The target is a bacterial L-ectoine synthase: MSVDRIAWSRVEDVPTIELKPGIEYSHRLITQEGQGSSFSFHITSIAAGFEHEARGDGEHESVLYCLHGGSTQTLPDGTVHEFRPGDAVYLPREHEYHHAVGPAGLVMAVSCTPSR

The starting binder is an antibody Fv: VH: EVQLVESGGGLVQPGGSLRLSCAASGFKFVIHSMNWVRQAPGKGLEWVGEIKAQVNSYTTHYAESVKGRFTISRDDSKNSLYLQMNSLKTEDTAVYYCARYIMVVDYFGSLEFGLDPWGQGTTVTVSS VL: DIVMTQTPLSLSVTPGQPASISCKSSQSLVNQNGLTMLNWVLQKPGQSPQRLIYEASNRSSGVPDRFSGSGSGTDFTLKISRVEAEDVGVYYCMQLLGPPTFGQGTKLEIK

In silico complex, binder last:
Amino acid sequence: MSVDRIAWSRVEDVPTIELKPGIEYSHRLITQEGQGSSFSFHITSIAAGFEHEARGDGEHESVLYCLHGGSTQTLPDGTVHEFRPGDAVYLPREHEYHHAVGPAGLVMAVSCTPSR
Amino acid sequence: EVQLVESGGGLVQPGGSLRLSCAASGFKFVIHSMNWVRQAPGKGLEWVGEIKAQVNSYTTHYAESVKGRFTISRDDSKNSLYLQMNSLKTEDTAVYYCARYIMVVDYFGSLEFGLDPWGQGTTVTVSS
Amino acid sequence: DIVMTQTPLSLSVTPGQPASISCKSSQSLVNQNGLTMLNWVLQKPGQSPQRLIYEASNRSSGVPDRFSGSGSGTDFTLKISRVEAEDVGVYYCMQLLGPPTFGQGTKLEIK
């Protein structure tokens, strides 16, 4: 049974999770397992210069918030958006775009629901 | 449903030409690199070539065995991939598959890549 | 071109027994990001190829856990812990570090 309690989490107190060594790292601050929350909140780092497709899983909505570095997001219609510190991006459950991480890398907050 | 369907195969004499098509559905075709792979009768898989997505300037690359004879193109507005085959040789006889290249990252833990999916294939026979 | 060499080229296996397929590349398949650019592809009789394993050891969605991949650098192995009738087909290793190249294929048959 989940418990409605205020919970604190500090990035230096959670382990670095190597999602893909040399490419993608995560600090999982708020999770279903840890807090029983309906949202999760992670800090994600992606290697400078890495390019990939981003694709929704049909299950989770997400918000991305750029903390450091930046990237370029190219939508299927060809529109290009810069993702810079202070920018937020809403990702619906179904999405696809091309993601090119800039030369300074990317550090972003990622919140999603349902929690993970 | 993610799907690729090839068409345009047939019987052609050596020195002839054929144009193959691959119709894509169920995904955002424009952001993916696309590939042609062939399989001669009773033989293994052989990569033929690729065309990159718009973000990579539609750059093409070919196997040495087909350079100068084959041309890959795409029409993103029709979700279609093409293979123009000229100066066909008997050794070009094969089933031709199209395949989507993916390099996908999920920000919660998965990274996957490869050729996925593959189409059902279309048969090209080059004989006198 | 990166040459991919598979052994054996043919296997005949009693149902329920394990199978093992080796793949060796002519050079390391690790890219600039540290990814091992090695996939396994299965072509069942009369069907088109399908991705089985990506990055040497990760199963594609829907692939049973009796399939496992291992290896790094230039030496790779695909194992089936208990072969079933539906596993018949030709298994290819494929590199994606450069222009894709495939091993010769390993035909798996039930004895």
């Amino acid at each position: 049974m989940s418990v409605d309690r205020i919970a604190w989490s500090r990035v230096e107190d959670v382990p670095t999770i190597e999602l893909k060594p040399g490419i993608e790292y995560s600090h999982r601050l708020i999770t279903q397992e840890g807090q029983g929350s309906s949202f999760s909140f992670h800090i994600t780092s992606i290697a400078a210069g890495f390019e990939h497709e981003a694709r929704g899983d049909g299950e989770h909505e997400s918000v991305l918030y750029c903390l450091h570095g930046g990237s370029t997001q190219t939508l299927p219609d060809g529109t290009v958006h810069e993702f810079r510190p202070g920018d937020a991006v809403y990702l619906p459950r179904e999405h696809e775009y091309h993601h090119a991480v800039g030369p300074a890398g990317l550090v972003m907050a990622v919140s999603c629901t349902p929690s993970r | 449903e993610v799907q690729l369907v090839e068409s345009g195969g047939g019987l052609v004499q050596p020195g002839g030409s054929l144009r193959l098509s691959c119709a894509a559905s169920g995904f955002k075709f424009v952001i993916h690199s696309m590939n042609w792979v062939r399989q001669a009768p009773g033989k293994g898989l052989e990569w033929v070539g690729e065309i990159k997505a718009q973000v990579n300037s539609y750059t093409t690359h070919y196997a040495e065995s087909v350079k100068g004879r084959f041309t890959i193109s795409r029409d993103d507005s029709k979700n279609s991939l093409y293979l123009q085959m000229n100066s066909l040789k008997t050794e070009d006889t094969a089933v031709y598959y199209c395949a989507r290249y993916i390099m996908v990252v999920d920000y919660f833990g998965s990274l996957e890549f490869g050729l996925d999916p593959w189409g059902q294939g279309t048969t090209v026979t080059v004989s006198s | 071109d990166i040459v991919m060499t598979q052994t054996p080229l043919s296997l005949s296996v009693t149902p329920g027994q394990p199978a093992s397929i080796s793949c060796k590349s002519s050079q390391s398949l690790v890219n600039q990001n540290g990814l091992t650019m090695l996939n396994w592809v299965l072509q069942k009789p009369g069907q088109s190829p399908q991705r089985l394993i990506y990055e040497a050891s990760n199963r594609s969605s829907g692939v049973p856990d009796r399939f496992s991949g291992s290896g790094s650098g230039t030496d790779f192995t695909l194992k089936i812990s208990r072969v079933e009738a539906e596993d018949v087909g030709v298994y290819y290793c494929m590199q994606l570090l450069g222009p894709p190249t495939f091993g010769q294929g390993t035909k798996l048959e039930i004895k």

The site centres on the target strand running through Phe50, His52 and Glu53. CDR-H3 pairs backbone to backbone with Glu53 and reaches on toward His42 and Arg116. CDR-H1 meets Pro76 and Glu96, while the light chain covers Lys20, Ile23 and Phe50.

Binder residues are marked HC (heavy chain) or LC (light chain), and unmarked residues belong to the target. Numbering is sequential along each chain and follows no antibody scheme. Nothing here is assayed: all structures and effects on binding are a model's predictions. The starting Fv is the first working design.

## Design 1: an acid in CDR-H3

HC Asp106→Leu underperforms in silico and is set aside. The aspartate forms a salt bridge with target Arg116, which leucine cannot replace. That loss may contribute, but the variant cannot be placed reliably on the target, so its contacts are unknown.

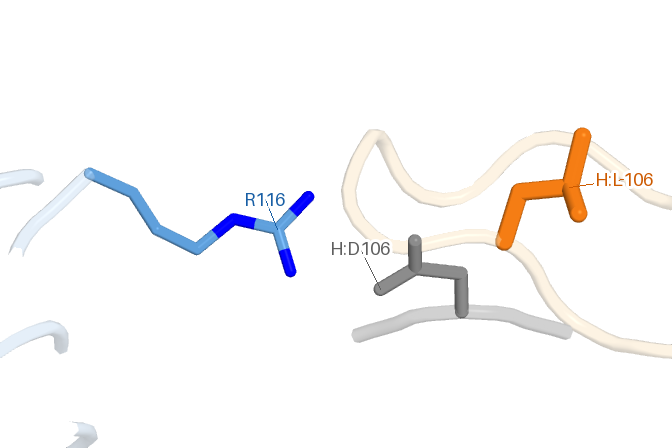
HC Asp106→Leu is overlaid on the earlier pose beside target Arg116, with the old side chain gray, the new one orange and the target blue. Dashes in these pictures mark polar contacts in a single prediction; only those that persist from model to model count as bonds in the text.

## Design 2: beside the central strand

With HC Met103→Lys, the modelled interface deteriorates, so methionine stays. It lies against target Phe50 and His52 while its backbone hydrogen-bonds to Glu53. A charged tip probably suits those rings less well, though no dependable pose emerges to show this.

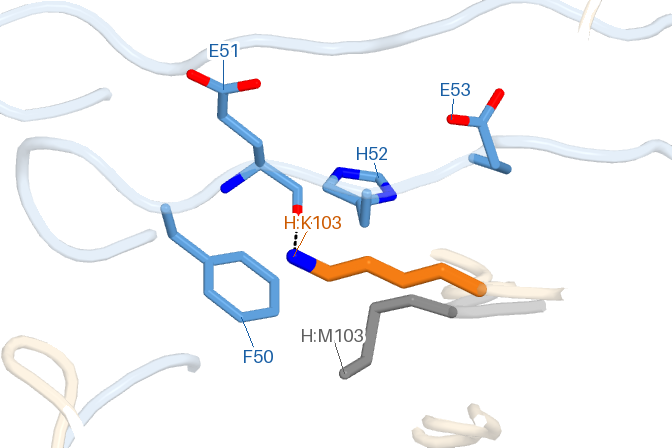
HC Met103→Lys is shown with target Phe50, Glu51, His52 and Glu53.

## Design 3: CDR-H2 and CDR-H3

HC Asn56→Ile + HC Phe108→Asp underperforms in silico, and both edits are dropped. The asparagine only grazes target Glu51, whereas the phenylalanine nestles among His42, Val110, Cys112 and Arg116. Placing a charge in that partly nonpolar recess is the likelier cost, but the pose is uncertain and neither edit is tested alone.

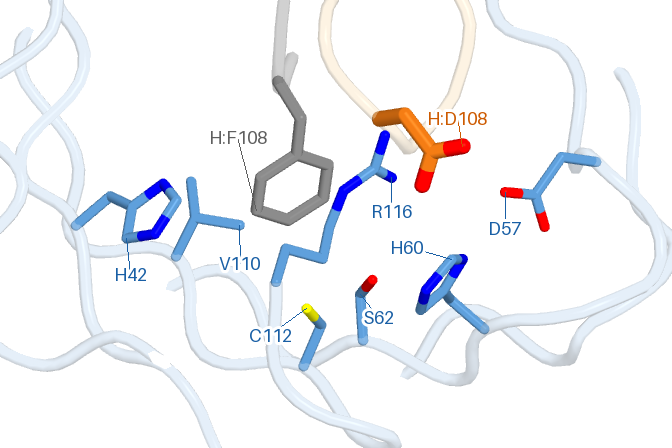
HC Phe108→Asp is overlaid on the earlier pose, near target His42, Val110, Cys112 and Arg116.

## Design 4: an amide in CDR-L1

LC Asn33→Phe improves the modelled interface greatly and gives the new working design. Asparagine already touches target Ile23 and Phe50. Phenylalanine keeps both contacts and extends to Ala47 and Gly49. The gain plausibly comes from covering a hydrophobic patch with a ring, which is easier to strip of water than a polar amide.

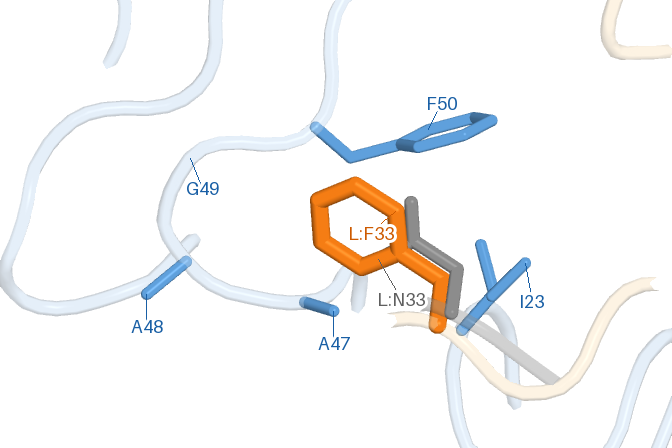
LC Asn33→Phe is shown with target Ile23, Ala47, Ala48, Gly49 and Phe50.

## Design 5: smaller side chains

HC Val30→Ser + HC Ser110→Gly outperforms the working design in silico, and both edits carry forward. Where valine rests on target Pro76, serine hydrogen-bonds to its backbone. HC Ser110 has no stable contact, and glycine merely brushes Leu19 and Glu24.

Elsewhere, HC Ile31 reaches Pro76, and HC Tyr107 gains backbone hydrogen bonds with His42 and Thr44. Glycine may let CDR-H3 settle more closely, but the credit belongs to the pair.

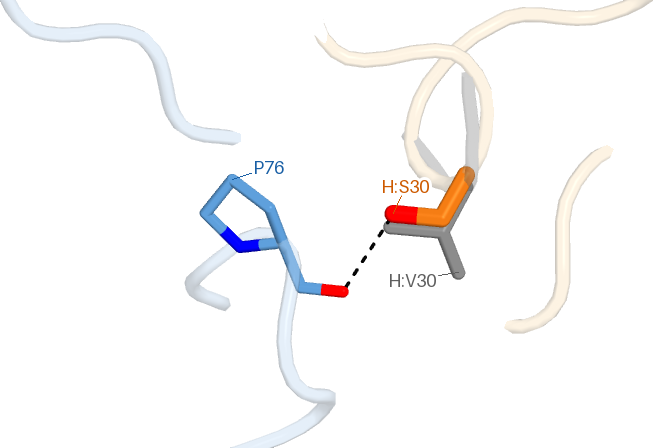
HC Val30→Ser is shown beside target Pro76.

## Design 6: a leucine in each chain

The modelled interface deteriorates sharply with HC Asp106→Leu + LC Met37→Leu, and neither is kept. Target Arg116 again loses its acidic partner, and the binder finds no well-defined position. LC Met37 makes no lasting target contact, so contacts cannot explain any further cost from changing it.

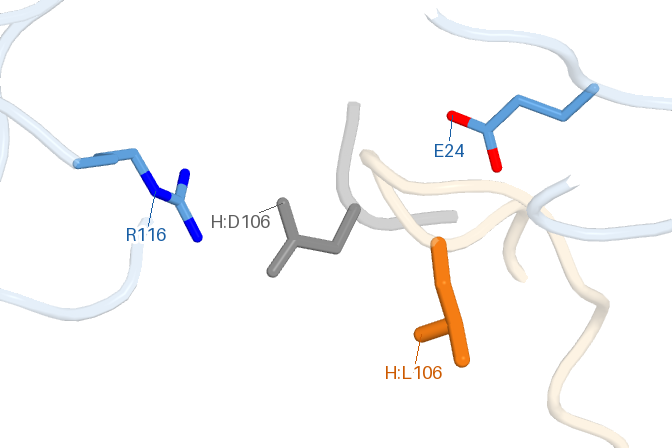
HC Asp106→Leu is overlaid on the earlier pose with target Glu24 and Arg116.

## Design 7: a ring in each chain

HC Lys28→Phe + LC Leu35→Phe underperforms in silico and is discarded. HC Phe28 still touches target Pro76 and Glu96 and adds His95, but the backbone hydrogen bond to Glu96 disappears. LC Phe35 meets Lys20, Ile23 and Phe50 just as leucine does, and HC Val105 gains contact with Phe50. The lost bond or a poorer light-chain fit could be responsible.

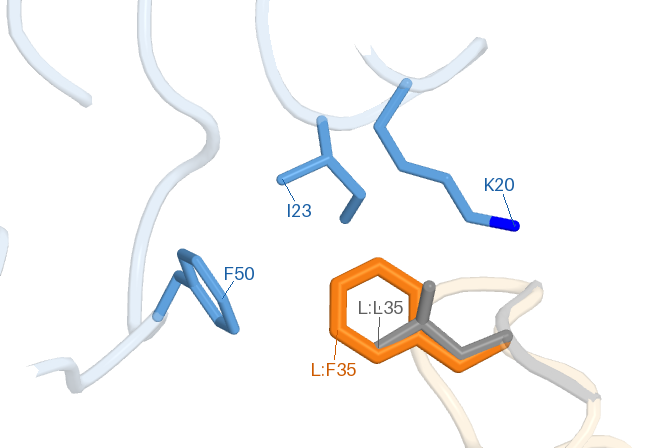
LC Leu35→Phe is shown against target Lys20, Ile23 and Phe50.

## Design 8: polar residues in CDR-H1 and CDR-H2

With HC Lys28→Ser + HC Asn56→His, the modelled interface improves, and the pair joins the working design. Serine preserves lysine's packing and its backbone bond to target Glu96, and adds a side-chain hydrogen bond to that residue. Histidine turns a glancing contact with Glu51 into a hydrogen bond. Together these bonds appear to outweigh the packing lost by HC Ile31 on Pro76, HC His32 on Glu96 and HC Tyr107 on Thr44.

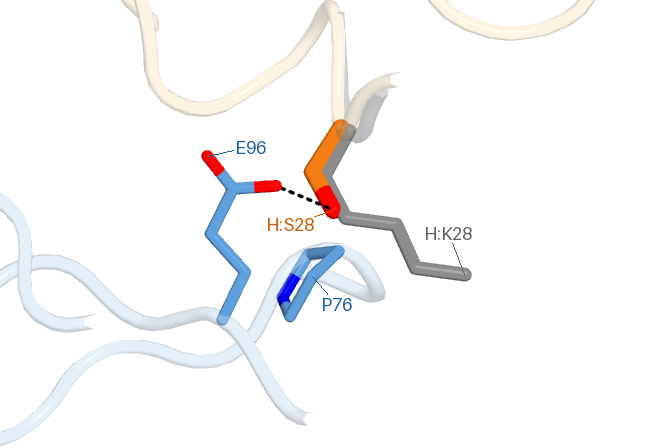
HC Lys28→Ser is shown with target Pro76 and Glu96.

## Design 9: one carbon fewer

HC Ile31→Val performs about level with the working design in silico, and isoleucine remains. Valine keeps target Glu53 and Tyr97 while exchanging Glu96 for Pro76 and His98, apparently an even trade between similar branched side chains.

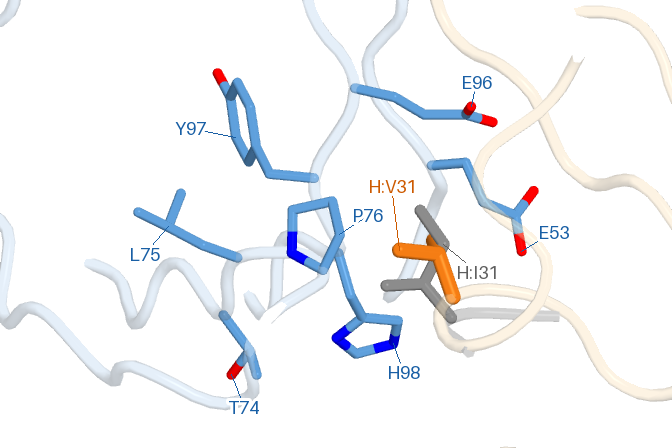
HC Ile31→Val is shown among target Glu53, Pro76, Glu96, Tyr97 and His98.

## Design 10: proline in CDR-H2

HC Ala53→Pro leaves the modelled interface essentially unchanged and is not adopted. Neither residue engages the target consistently, and the loop seems to tolerate proline's restricted backbone.

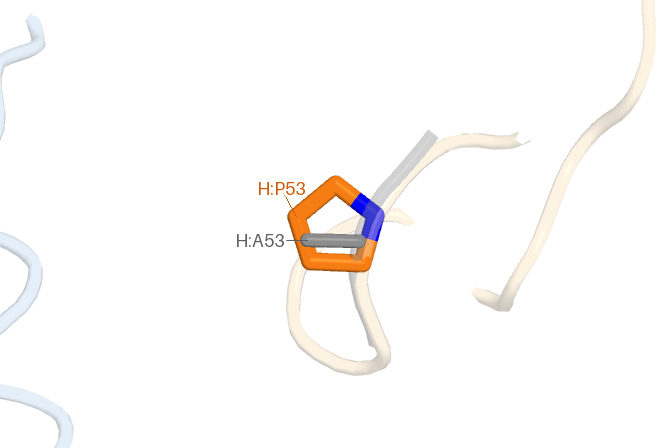
HC Ala53→Pro is shown with no target residue close enough to draw.

## Design 11: charges in CDR-H3

HC Met103→Arg + HC Glu112→Gly underperforms in silico, so the working design stands. Arginine keeps the backbone pairing and forms salt bridges with target Glu51 and Glu53, but gives up Phe50. Glycine removes a faint contact with Arg55.

Although HC Ile31 and HC Val105 gain packing, HC His32 loses its bond to Glu96, HC Asp106 its bridge to Arg116, and HC Tyr107 its contact with Ile46. Taken with the lysine variant, this suggests that HC position 103 prefers an uncharged side chain despite the nearby acids, though the glycine may share the cost.

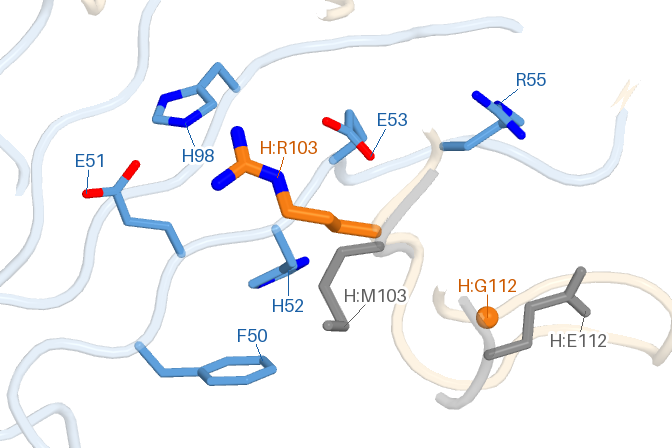
HC Met103→Arg + HC Glu112→Gly is shown with target Phe50, Glu51, His52, Glu53 and Arg55.

## Design 12: neighbours in CDR-H1

Under HC Ser30→Val + HC His32→Arg, the modelled interface deteriorates, and both are rejected. Valine replaces the hydrogen bond to target Pro76 with simple packing. Arginine exchanges histidine's hydrogen bond to Glu96 for salt bridges with Glu53 and Glu96, but brings its charge close to Arg55.

HC Ile31 gains Thr74 and HC Gln54 bonds to Gly78, while the Arg116 bridge and some packing on Glu96 and Ile46 vanish. Repulsion and lost contacts may together outweigh the new ion pairs.

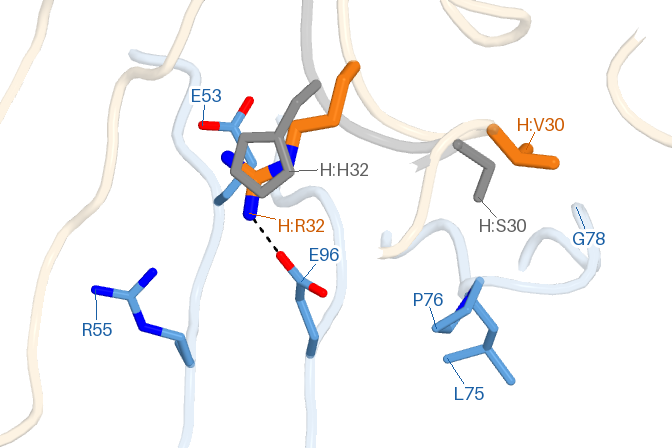
HC Ser30→Val + HC His32→Arg is shown with target Glu53, Arg55, Pro76, Gly78 and Glu96.

## Design 13: two branched side chains

HC Ile31→Lys + HC Val55→His underperforms by a wide margin in silico and is dropped. Isoleucine sits against target Glu53, Glu96 and Tyr97, and valine against Thr74 and His98. Longer, polar replacements may disrupt this compact packing, but without a trustworthy pose or separate edits the cause stays open.

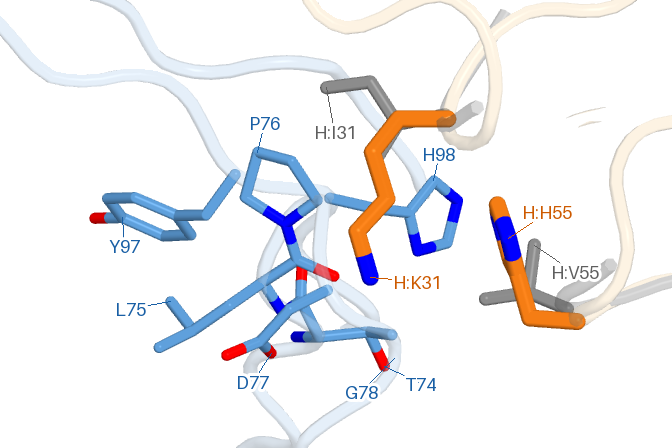
HC Ile31→Lys + HC Val55→His is overlaid on the earlier pose near target Thr74, Pro76, Tyr97 and His98.

## Design 14: tryptophan in CDR-H1

HC Ser28→Trp makes no clear difference in silico, so serine is retained. Tryptophan forfeits the hydrogen bonds to target Glu96 but spreads beyond Pro76 and Glu96 onto Glu94 and His95. HC Ile31 and HC His32 also regain packing. Broader surface contact seems to compensate for the lost bonds.

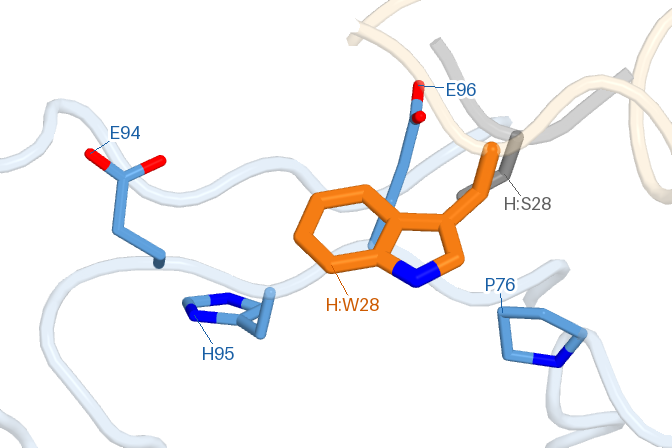
HC Ser28→Trp is shown with target Pro76, Glu94, His95 and Glu96.

## Design 15: the rings of CDR-H3

HC Tyr107→Phe + HC Phe108→Leu roughly matches the working design in silico and is not carried forward. Tyrosine lies among target Ile46, His52, Ala54, Leu64 and Met108, hydrogen-bonding to Tyr97 and His99. Its replacement lacks the hydroxyl and sits instead by Asp57, His60, Cys112 and Arg116, with a backbone bond to the last.

HC Phe108 engages Arg28, His42 and Arg116, whereas leucine only skims Leu19 and Arg116. The HC Asp106 salt bridge also goes. The contacts do not explain why so large a rearrangement costs so little.

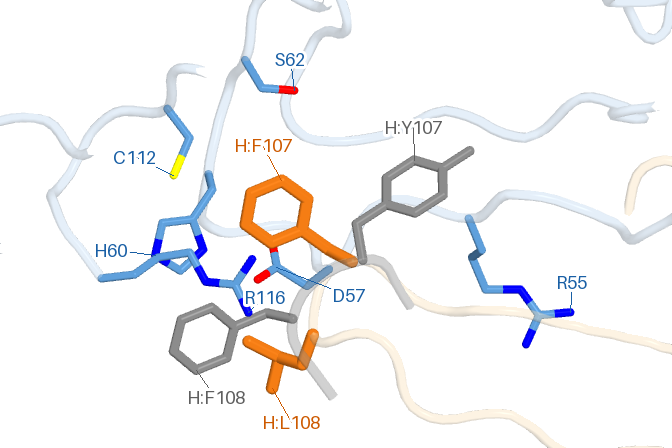
HC Tyr107→Phe + HC Phe108→Leu is shown with the old binder overlaid on the new pose, near target Asp57, His60, Cys112 and Arg116.

## What the predictions favor

The best overall is design 8: VH: EVQLVESGGGLVQPGGSLRLSCAASGFSFSIHSMNWVRQAPGKGLEWVGEIKAQVHSYTTHYAESVKGRFTISRDDSKNSLYLQMNSLKTEDTAVYYCARYIMVVDYFGGLEFGLDPWGQGTTVTVSS VL: DIVMTQTPLSLSVTPGQPASISCKSSQSLVNQFGLTMLNWVLQKPGQSPQRLIYEASNRSSGVPDRFSGSGSGTDFTLKISRVEAEDVGVYYCMQLLGPPTFGQGTKLEIK

It carries HC Lys28→Ser + HC Val30→Ser + HC Asn56→His + HC Ser110→Gly + LC Asn33→Phe. It far outperforms the start in silico, and its interface is predicted with confidence.

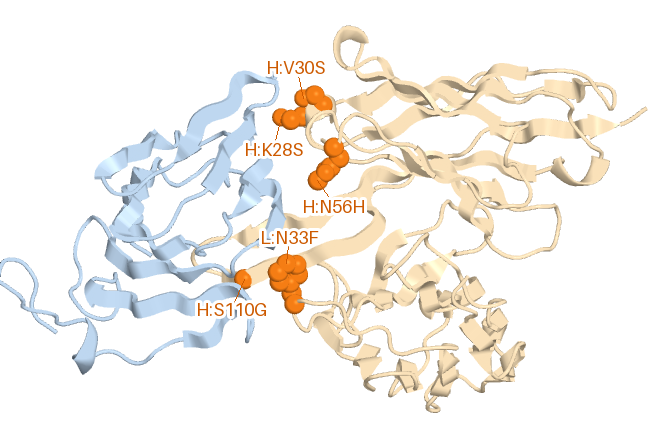
The final complex is shown with the target pale blue, the binder pale orange and the side chains that differ from the start as orange spheres.

The predictions favor a CDR-H3 that pairs with target Glu53 through the backbones of HC Met103 and HC Val105. HC Asp106 faces Arg116, and HC Tyr107 and HC Phe108 supply hydrophobic bulk, although another nonpolar pair does about as well even without that salt bridge. The clearest single preference is an aromatic ring at LC position 33, over Ile23 and Phe50.

Around this core, the favored arrangement places hydrogen-bonding side chains at HC positions 28, 30 and 56, facing Glu96, the Pro76 backbone and Glu51 respectively. That evidence comes from paired edits, one including HC Gly110, and HC position 28 also accepts tryptophan. Compact nonpolar residues suit HC positions 31 and 55.

The predictions disfavor leucine at HC position 106 and positive charge at HC position 103. Paired edits also caution against an acid at HC position 108 and long basic side chains at HC positions 31 and 32. This surface offers several glutamates, but the variants that form new salt bridges to them lose other contacts and underperform in silico.